Q: Which surface of the target, a polyketide cyclase from Pigmentibacter, does this 65-residue minibinder cover?

The target sequence: MAKKTRGRCIIVNIVTIGGVMWRYKYEKTYENIEKKTIWELWSDIENWKKWNPGIKDSKLNGSFSEGSTFTLITLEGREVNLKLIEVVKEHKFVDCTQLPGAKMYGIHEIIPEKNGVRLVTIIKIEGILTFLWKRIIGNKIVQKIPQQTENLVELAKKT

The starting design: NNFPNPGDMTLEEEMEFFRKFIKLAKRRLKEAIEDGDAKKAALYALLLKNGIKGYKMVKREYEAQ

Predicted complex (target, then binder):
């Protein structure tokens, strides 16, 4: 049986010359999970609602590759349009969306471990209106990341 | 400028940020309407709505401590 470990959360607020940056990192190690299985679930954007309870619907435009766009519909009915700005198969992807006065990034990594993987999720907001979007969007998103990650891994174990 | 600075703003400082932001958003919305600039008016209306929402969130936390 895989041994449960505690996740680690790191929050950083940085003021830069071009604006403000806010960053949240969650990571946790899971035993007996293959990176390929996690990658298949991440790349299958149209089925994210199976493990991400905040998503009502999702659509990928084209392939899961750098430059492609995708749309999420949240449970609240909000439409979010995102672009994949970095994709490294079975290792990492980065999505980005534009908000008024800020950009918001989702950074997702799989780091190999001796008998499993370490899953890393980073949410980053940068721009002059970072604190607005942290309060409105960011805090809600990061509250859900630990459970969202557990749901993803539970689904991975069933496949 | 990589410092301080993260903002360990107190709740009072966050409320003041939102008061100033709301005031600015109201002014910019009024100007956009007077200029007949529908795109800017829509932008500042959205920002005003979210600024008010952010203020209420911070105020609720402040009153709970």
């Amino acid at each position: 049986m895989a041994k449960k470990t505690r996740g680690r959360c790191i929050i950083v607020n940085i003021v830069t010359i071009g604006g403000v940056m806010w960053r949240y990192k969650y990571e946790k190690t899971y035993e007996n999970i293959e990176k390929k299985t996690i990658w298949e679930l991440w790349s299958d954007i149209e089925n994210w609602k199976k493990w991400n309870p905040g998503i009502k619907d999702s659509k990928l435009n084209g392939s899961f590759s750098e430059g492609s766009t995708f749309t999420l519909i949240t449970l609240e009915g909000r439409e979010v349009n995102l672009k994949l700005i970095e994709v490294v198969k079975e290792h990492k992807f980065v999505d980005c969306t534009q908000l008024p006065g800020a950009k918001m990034y989702g950074i997702h990594e799989i780091i190999p471990e001796k008998n499993g993987v370490r899953l890393v999720t980073i949410i980053k907001i940068e721009g002059i209106l970072t604190f607005l979007w942290k309060r409105i969007i960011g805090n809600k998103i990061v509250q859900k990341i630990p459970q969202q990650t557990e749901n993803l891994v539970e689904l991975a174990k069933k496949t | 400028n990589n410092f301080p600075n993260p903002g360990d703003m107190t709740l009072e400082e966050e409320m003041e940020f939102f008061r100033k932001f709301i005031k600015l958003a109201k002014r910019r919305l009024k100007e956009a309407i007077e200029d007949g600039d529908a795109k800017k008016a829509a932008l500042y209306a959205l920002l005003l709505k979210n600024g008010i929402k952010g203020y209420k969130m911070v105020k609720r936390e402040y009153e709970a401590q």

A: It covers a helical stretch of the target, where Phe131, Leu132, Trp133 and Ile136 offer hydrophobic surface beside the positively charged Lys134, Arg135 and Lys140, along with Pro100 and Leu129 in nearby loops. Every structure and outcome here is a computed prediction, untested by experiment. Each trial changes the binder and is compared with the reference, the best design so far.

Q: Trial 1 is Asp35Asn + Leu46Phe. Asp35 has no steady target contact, and Leu46, in the binder's second helix, grazes target Pro100. What happens?

A: The pair is computed to be favorable and becomes the reference. Phe46 rests against target Pro100 and Trp133, while Asn35 stays out of contact. Aromatic rings fit well against proline and tryptophan, so Phe46 is the likelier contributor, though the changes come together.

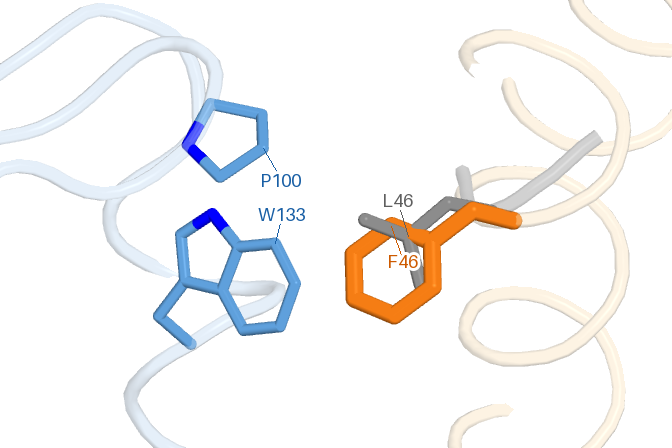
Leu46Phe beside target Pro100 and Trp133, with the old side chain gray, the new one orange and target residues blue. These views use one predicted model apiece and draw its polar contacts as dashes; the discussion ignores those that don't recur across predictions.

Q: Trial 2 is Phe46Thr, replacing the ring that meets target Pro100 and Trp133.

A: This is computed to be unfavorable. Thr46 has no steady contact, and the binder shifts, bringing its Glu14 to target Lys134 and its Met57 against target Arg135. Those gains apparently cannot make up for the ring.

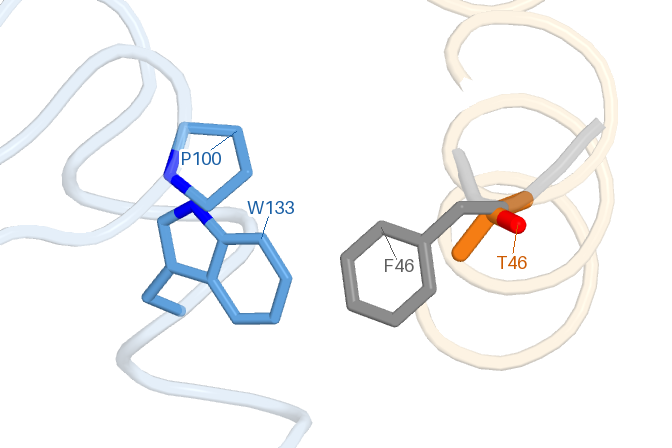
Phe46Thr with target Pro100 and Trp133.

Q: In trial 3, Glu14Lys changes a first-helix residue that forms a salt bridge with target Arg135. How does it fare?

A: It is computed to be strongly unfavorable, and the binder can no longer be placed reliably. A positive charge facing target Lys134 and Arg135 probably turns attraction into repulsion.

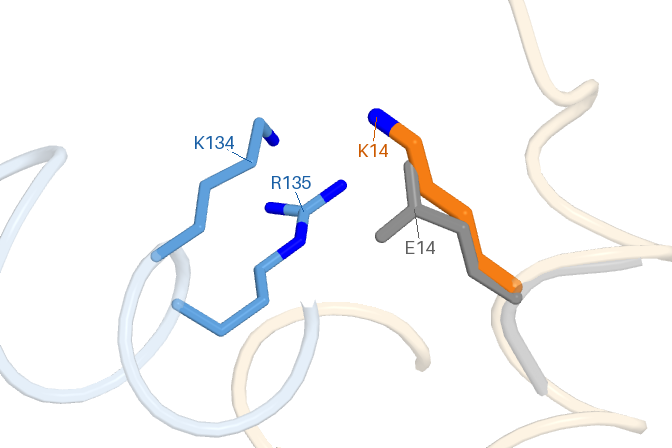
Glu14Lys near target Lys134 and Arg135, overlaid on the reference pose.

Q: Trial 4 is Leu11Tyr + Glu61Gln. Leu11 brushes target Arg135, and Glu61 forms a salt bridge with it.

A: Together they are computed to be very unfavorable, leaving the binder's position uncertain. Glutamine keeps glutamate's shape without its charge, which may be the cost, but the bulkier tyrosine could also interfere.

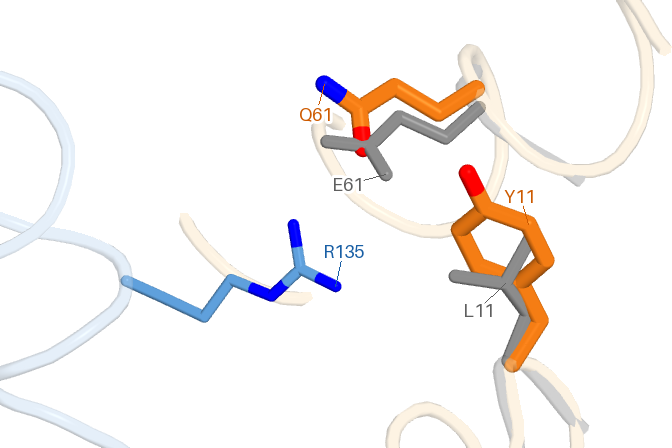
Leu11Tyr + Glu61Gln near target Arg135, overlaid on the reference pose.

Q: What about Leu47Pro in trial 5? Leu47 lies against target Leu129.

A: That change is computed to be highly unfavorable, with no dependable arrangement of the complex. Proline lacks the backbone hydrogen a helix needs, so it likely distorts the second helix as well as removing leucine's hydrophobic reach.

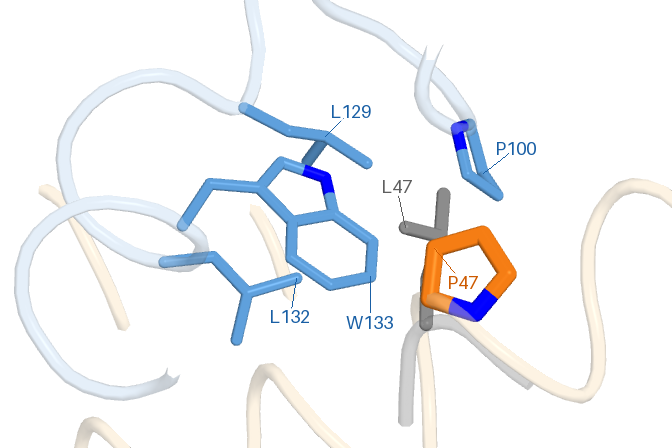
Leu47Pro with target Pro100, Leu129, Leu132 and Trp133.

Q: Trial 6 combines Asn2Ile + Glu14Leu. Asn2, in the binder's opening loop, has no lasting contact, while Glu14 pairs with target Arg135.

A: The combination is computed to be unfavorable by a wide margin, and the docking is unresolved. Leucine cannot form a salt bridge, a plausible cause given trial 3, although Ile2 may contribute.

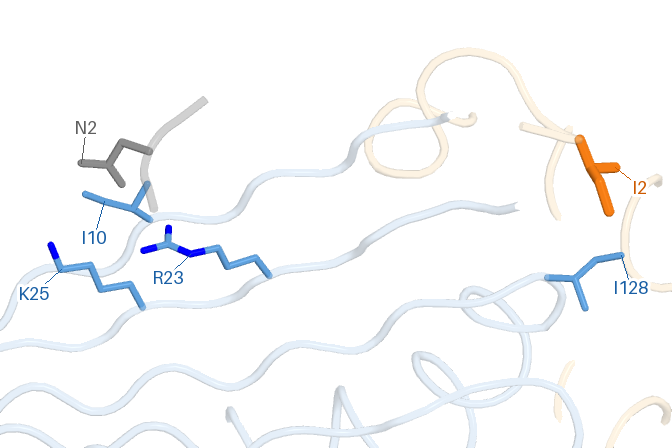
Asn2Ile near target Ile10, Arg23, Lys25 and Ile128, overlaid on the reference pose.

Q: Trial 7 is Phe3Leu + Gly54Met. Phe3 makes no steady contact, and Gly54, in the second helix, just reaches target Ile136.

A: These changes are computed to be strongly unfavorable, and no trustworthy placement emerges. Methionine may crowd a spot where glycine lets the helices approach closely, but its effect cannot be separated from that of Leu3.

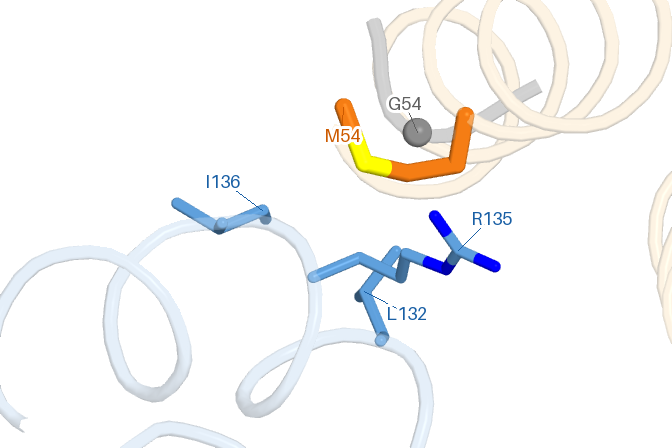
Gly54Met with target Leu132, Arg135 and Ile136.

Q: Trial 8, Phe46Val, returns to the ring against target Pro100 and Trp133. What does valine do?

A: Valine is computed to be unfavorable, with the binder's placement in doubt. Like threonine, it is short and branches near the backbone, suggesting that this position needs reach as well as hydrophobicity.

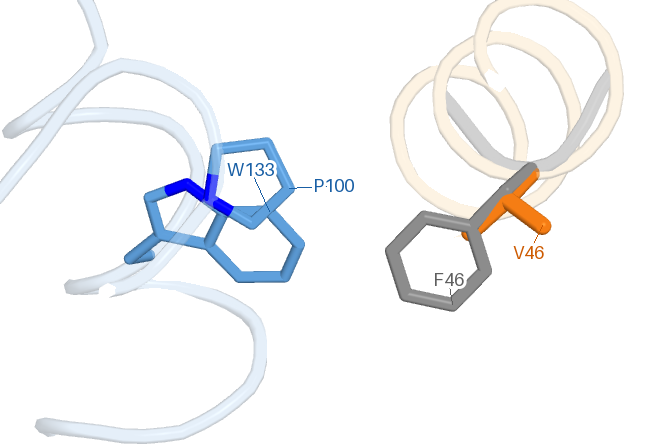
Phe46Val near target Pro100 and Trp133, overlaid on the reference pose.

Q: Trial 9 is Glu14Asp + Glu61Ala. Both glutamates form salt bridges with target Arg135.

A: The result is computed to be very unfavorable, and the complex has no well-defined geometry. Aspartate keeps the charge on a shorter arm, while alanine drops it altogether. Either could loosen the hold on the arginine.

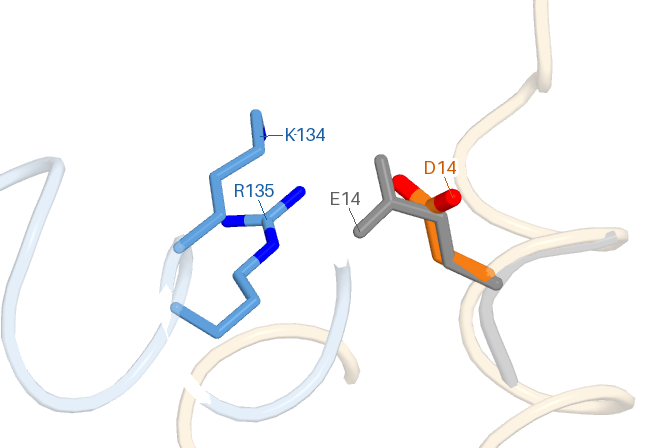
Glu14Asp near target Lys134 and Arg135, overlaid on the reference pose.

Q: And Asp8Pro + Val58Ser, in trial 10? Asp8, in the opening loop, skims target Asn13, and Val58 leans on target Arg135.

A: This pairing is computed to be unfavorable. Pro8 has no steady contact, and Ser58 hydrogen-bonds to target Arg135. That bond may be a poor trade for valine's packing against the arginine, or proline may disturb the loop.

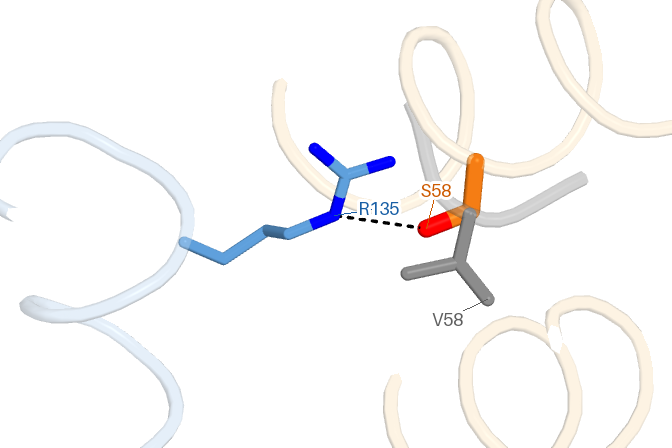
Val58Ser with target Arg135.

Q: Trial 11 is Phe21Ile. Phe21, in the first helix, sits against target Leu129 and Leu132.

A: Isoleucine is computed to be highly unfavorable, leaving no reliable pose. It is still hydrophobic, so the two leucines probably call for the ring's size and flat shape.

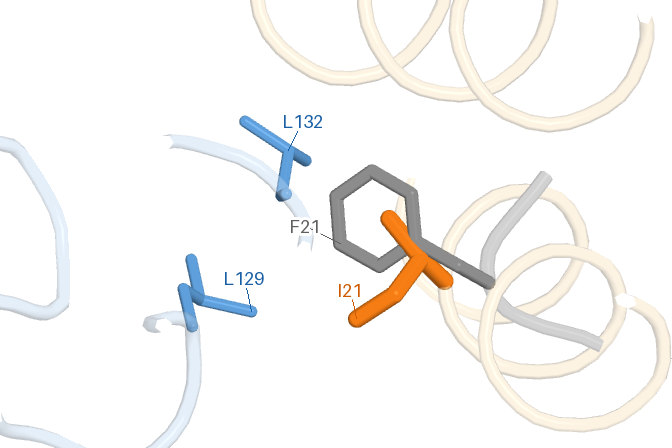
Phe21Ile with target Leu129 and Leu132.

Q: Trial 12 is Gly54Tyr, at the glycine that lightly touches target Ile136.

A: It is computed to be unfavorable, and where the binder sits is unclear. With only this position changed, crowding is a reasonable inference.

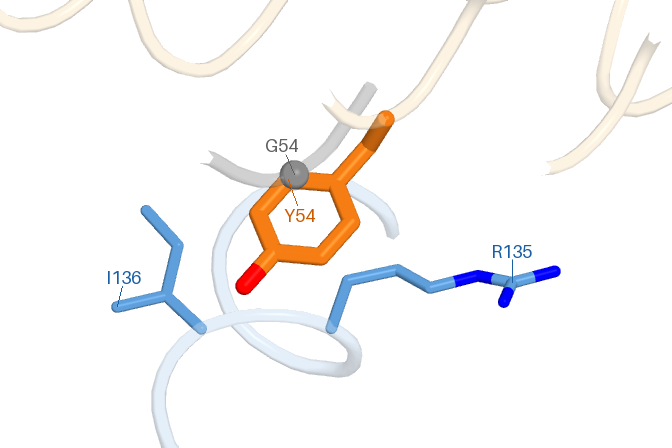
Gly54Tyr with target Arg135 and Ile136.

Q: In trial 13, Met57Gln changes a second-helix residue that grazes target Arg135 and Ile136. What follows?

A: Glutamine is computed to be favorable and joins the reference. Gln57 hydrogen-bonds to the backbone of target Arg135. Binder Leu47 also gains contact with target Trp133, while binder Phe46 loses target Pro100. The amide probably helps by supplying a hydrogen-bond donor that methionine lacks, at a similar length.

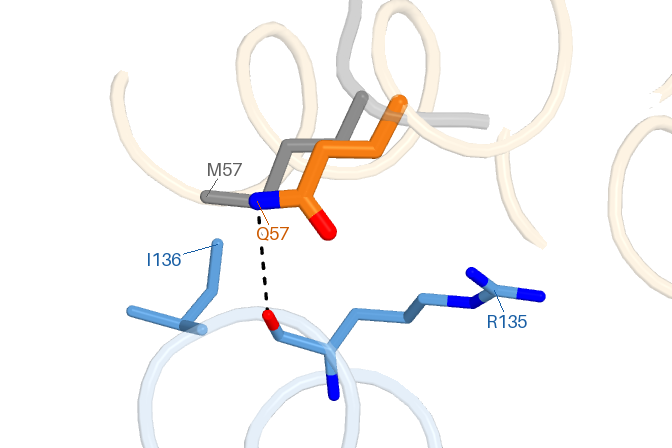
Met57Gln with target Arg135 and Ile136.

Q: Trial 14 is Lys53Tyr. Lys53 rests on target Ile136, close to the like charge of target Lys140.

A: The swap is computed to be unfavorable. Tyr53 still meets target Ile136, but the binder moves. Removing the charge conflict looks helpful in principle, and the contacts do not explain the loss.

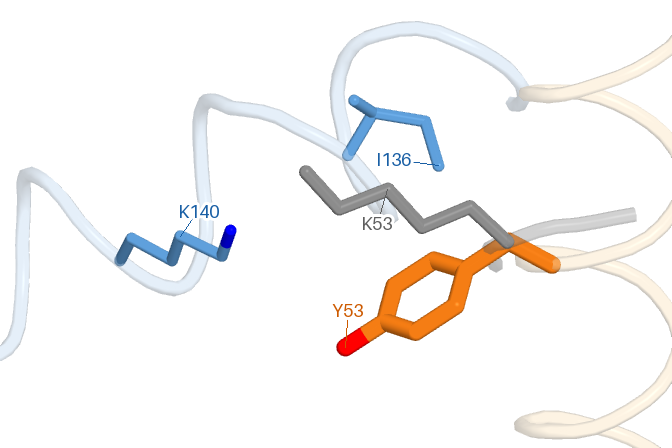
Lys53Tyr with target Ile136 and Lys140.

Q: Trial 15 tries Gly54Tyr with Gln57 present. Gly54 now brushes target Arg135 and Ile136.

A: Here too it is computed to be unfavorable. Tyr54 presses against both residues, and binder Gln57 gains a hydrogen bond to target Arg135. However, the pose changes: binder Leu47 leaves target Pro100 and Trp133, and binder Lys53 leaves target Ile136. The ring seems to wedge the helix away from its other partners.

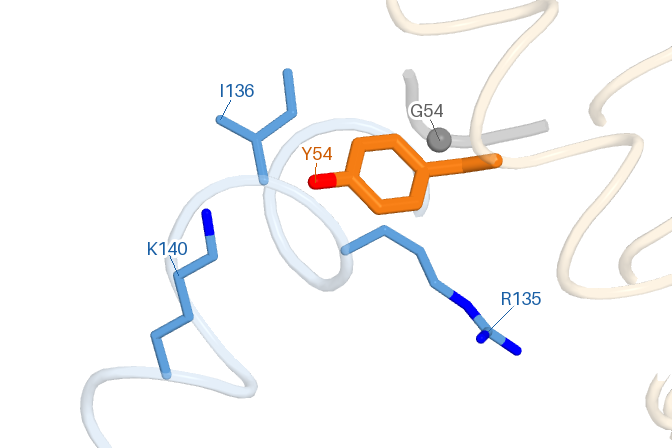
Gly54Tyr with target Arg135, Ile136 and Lys140.

Q: Trial 16 is Phe21Gln + Leu43Asp. Phe21 contacts target Leu129 and Leu132, and Leu43 contacts target Pro100.

A: The two are computed to be strongly unfavorable, with no convincing placement. Both put polar groups against nonpolar surface, which is likely costly, though their shares are unknown.

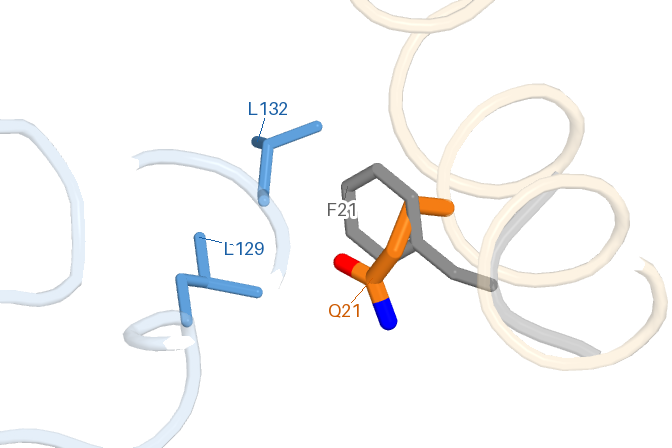
Phe21Gln with target Leu129 and Leu132.

Q: What does Phe17Arg do in trial 17? Phe17, in the first helix, lies against target Phe131.

A: It is computed to be strongly favorable and is carried into the reference. Arg17 keeps the contact with target Phe131, which now also meets binder Phe21 and no longer meets binder Met9. Arginine's long chain and flat, charged tip can lie along an aromatic ring, and its flexibility may let Phe131 settle closer to Phe21.

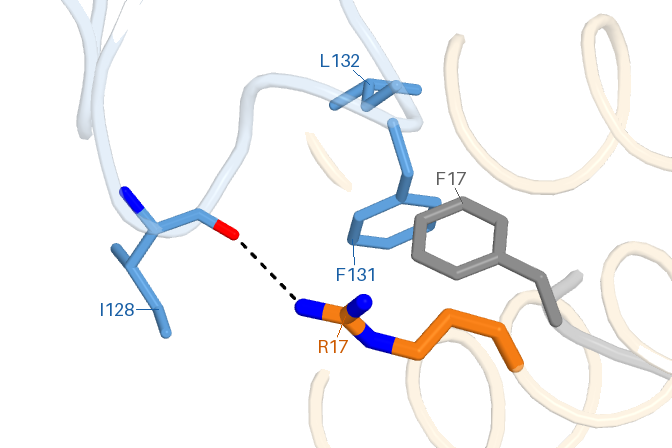
Phe17Arg with target Ile128, Phe131 and Leu132.

Q: Trial 18 is Asp8Asn + Glu14Pro. Asp8 now grazes target Val15, and Glu14 forms salt bridges with target Lys134 and Arg135.

A: This is computed to be very unfavorable, and the binding geometry becomes uncertain. Proline removes the charge and may strain the first helix, making it the likelier cause, although it is not tried alone.

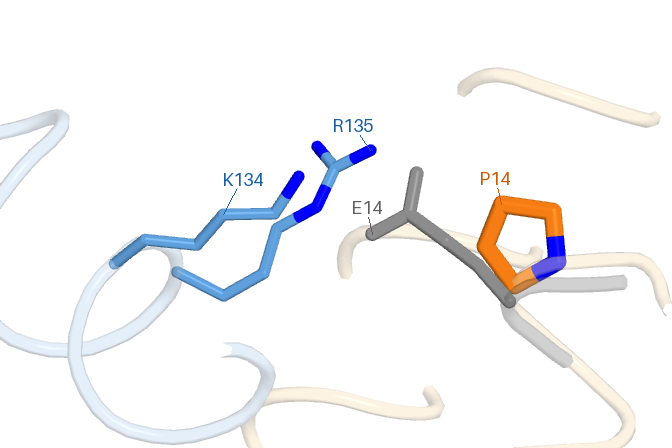
Glu14Pro near target Lys134 and Arg135, overlaid on the reference pose.

Q: Trial 19 is Arg17Phe + Arg60Glu. Arg17 lies along target Phe131, and Arg60 has no steady contact.

A: The outcome is computed to be highly unfavorable. The binder shifts, Phe17 only skims target Leu132, and Glu60 makes no lasting contact. Target Phe131 regains binder Met9 but loses binder Phe18 and Phe21, and binder Glu14 loses target Lys134. This largely reverses trial 17, pointing to position 17, though Glu60 may play a part.

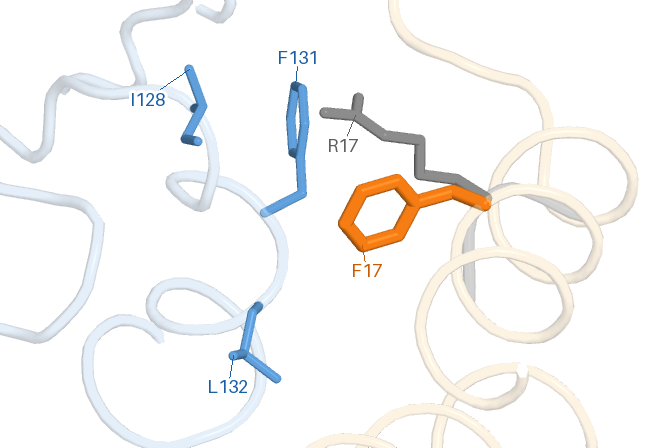
Arg17Phe with target Ile128, Phe131 and Leu132.

Q: Which design comes out best overall?

A: The one from trial 17, carrying Phe17Arg + Asp35Asn + Leu46Phe + Met57Gln. It is computed to be far more favorable than the start, with a confidently predicted interface.

Its sequence: NNFPNPGDMTLEEEMERFRKFIKLAKRRLKEAIENGDAKKAALYAFLLKNGIKGYKQVKREYEAQ

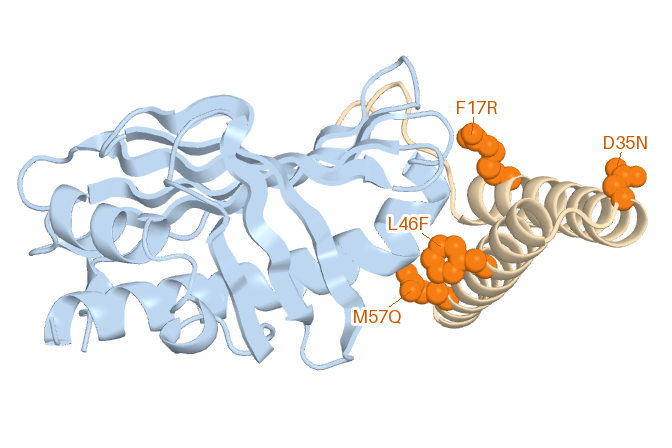
The final complex, with the target pale blue, the binder pale orange and side chains that differ from the start as orange spheres.

Q: What does this target want from a binder?

A: The predictions favor a hydrophobic center with well-placed polar partners around it. On the binder's first helix, Phe18 and Phe21 cover target Phe131 and Leu132, with Phe21 also reaching target Leu129, and arginine is preferred to phenylalanine at 17, beside target Phe131. On the second helix, an aromatic ring at 46 and leucine at 47 meet target Trp133, Leu43 and Leu47 cover target Pro100, and Asn50 and Lys53 rest against target Ile136.

Target Arg135 is the polar anchor. The favored design surrounds it with glutamates at binder positions 14 and 61, a hydrogen-bonding glutamine at 57 and valine at 58, while Glu14 also pairs with target Lys134. The evidence for 43, 58 and 61 comes only from paired changes, and 18 and 50 are never varied.

The predictions argue against a positive charge at 14, giving up either glutamate, smaller side chains at 21 or 46, tyrosine at 53, bulk at 54 and proline within the contact helices. A new contact seems worthwhile only when the rest of the interface stays well seated.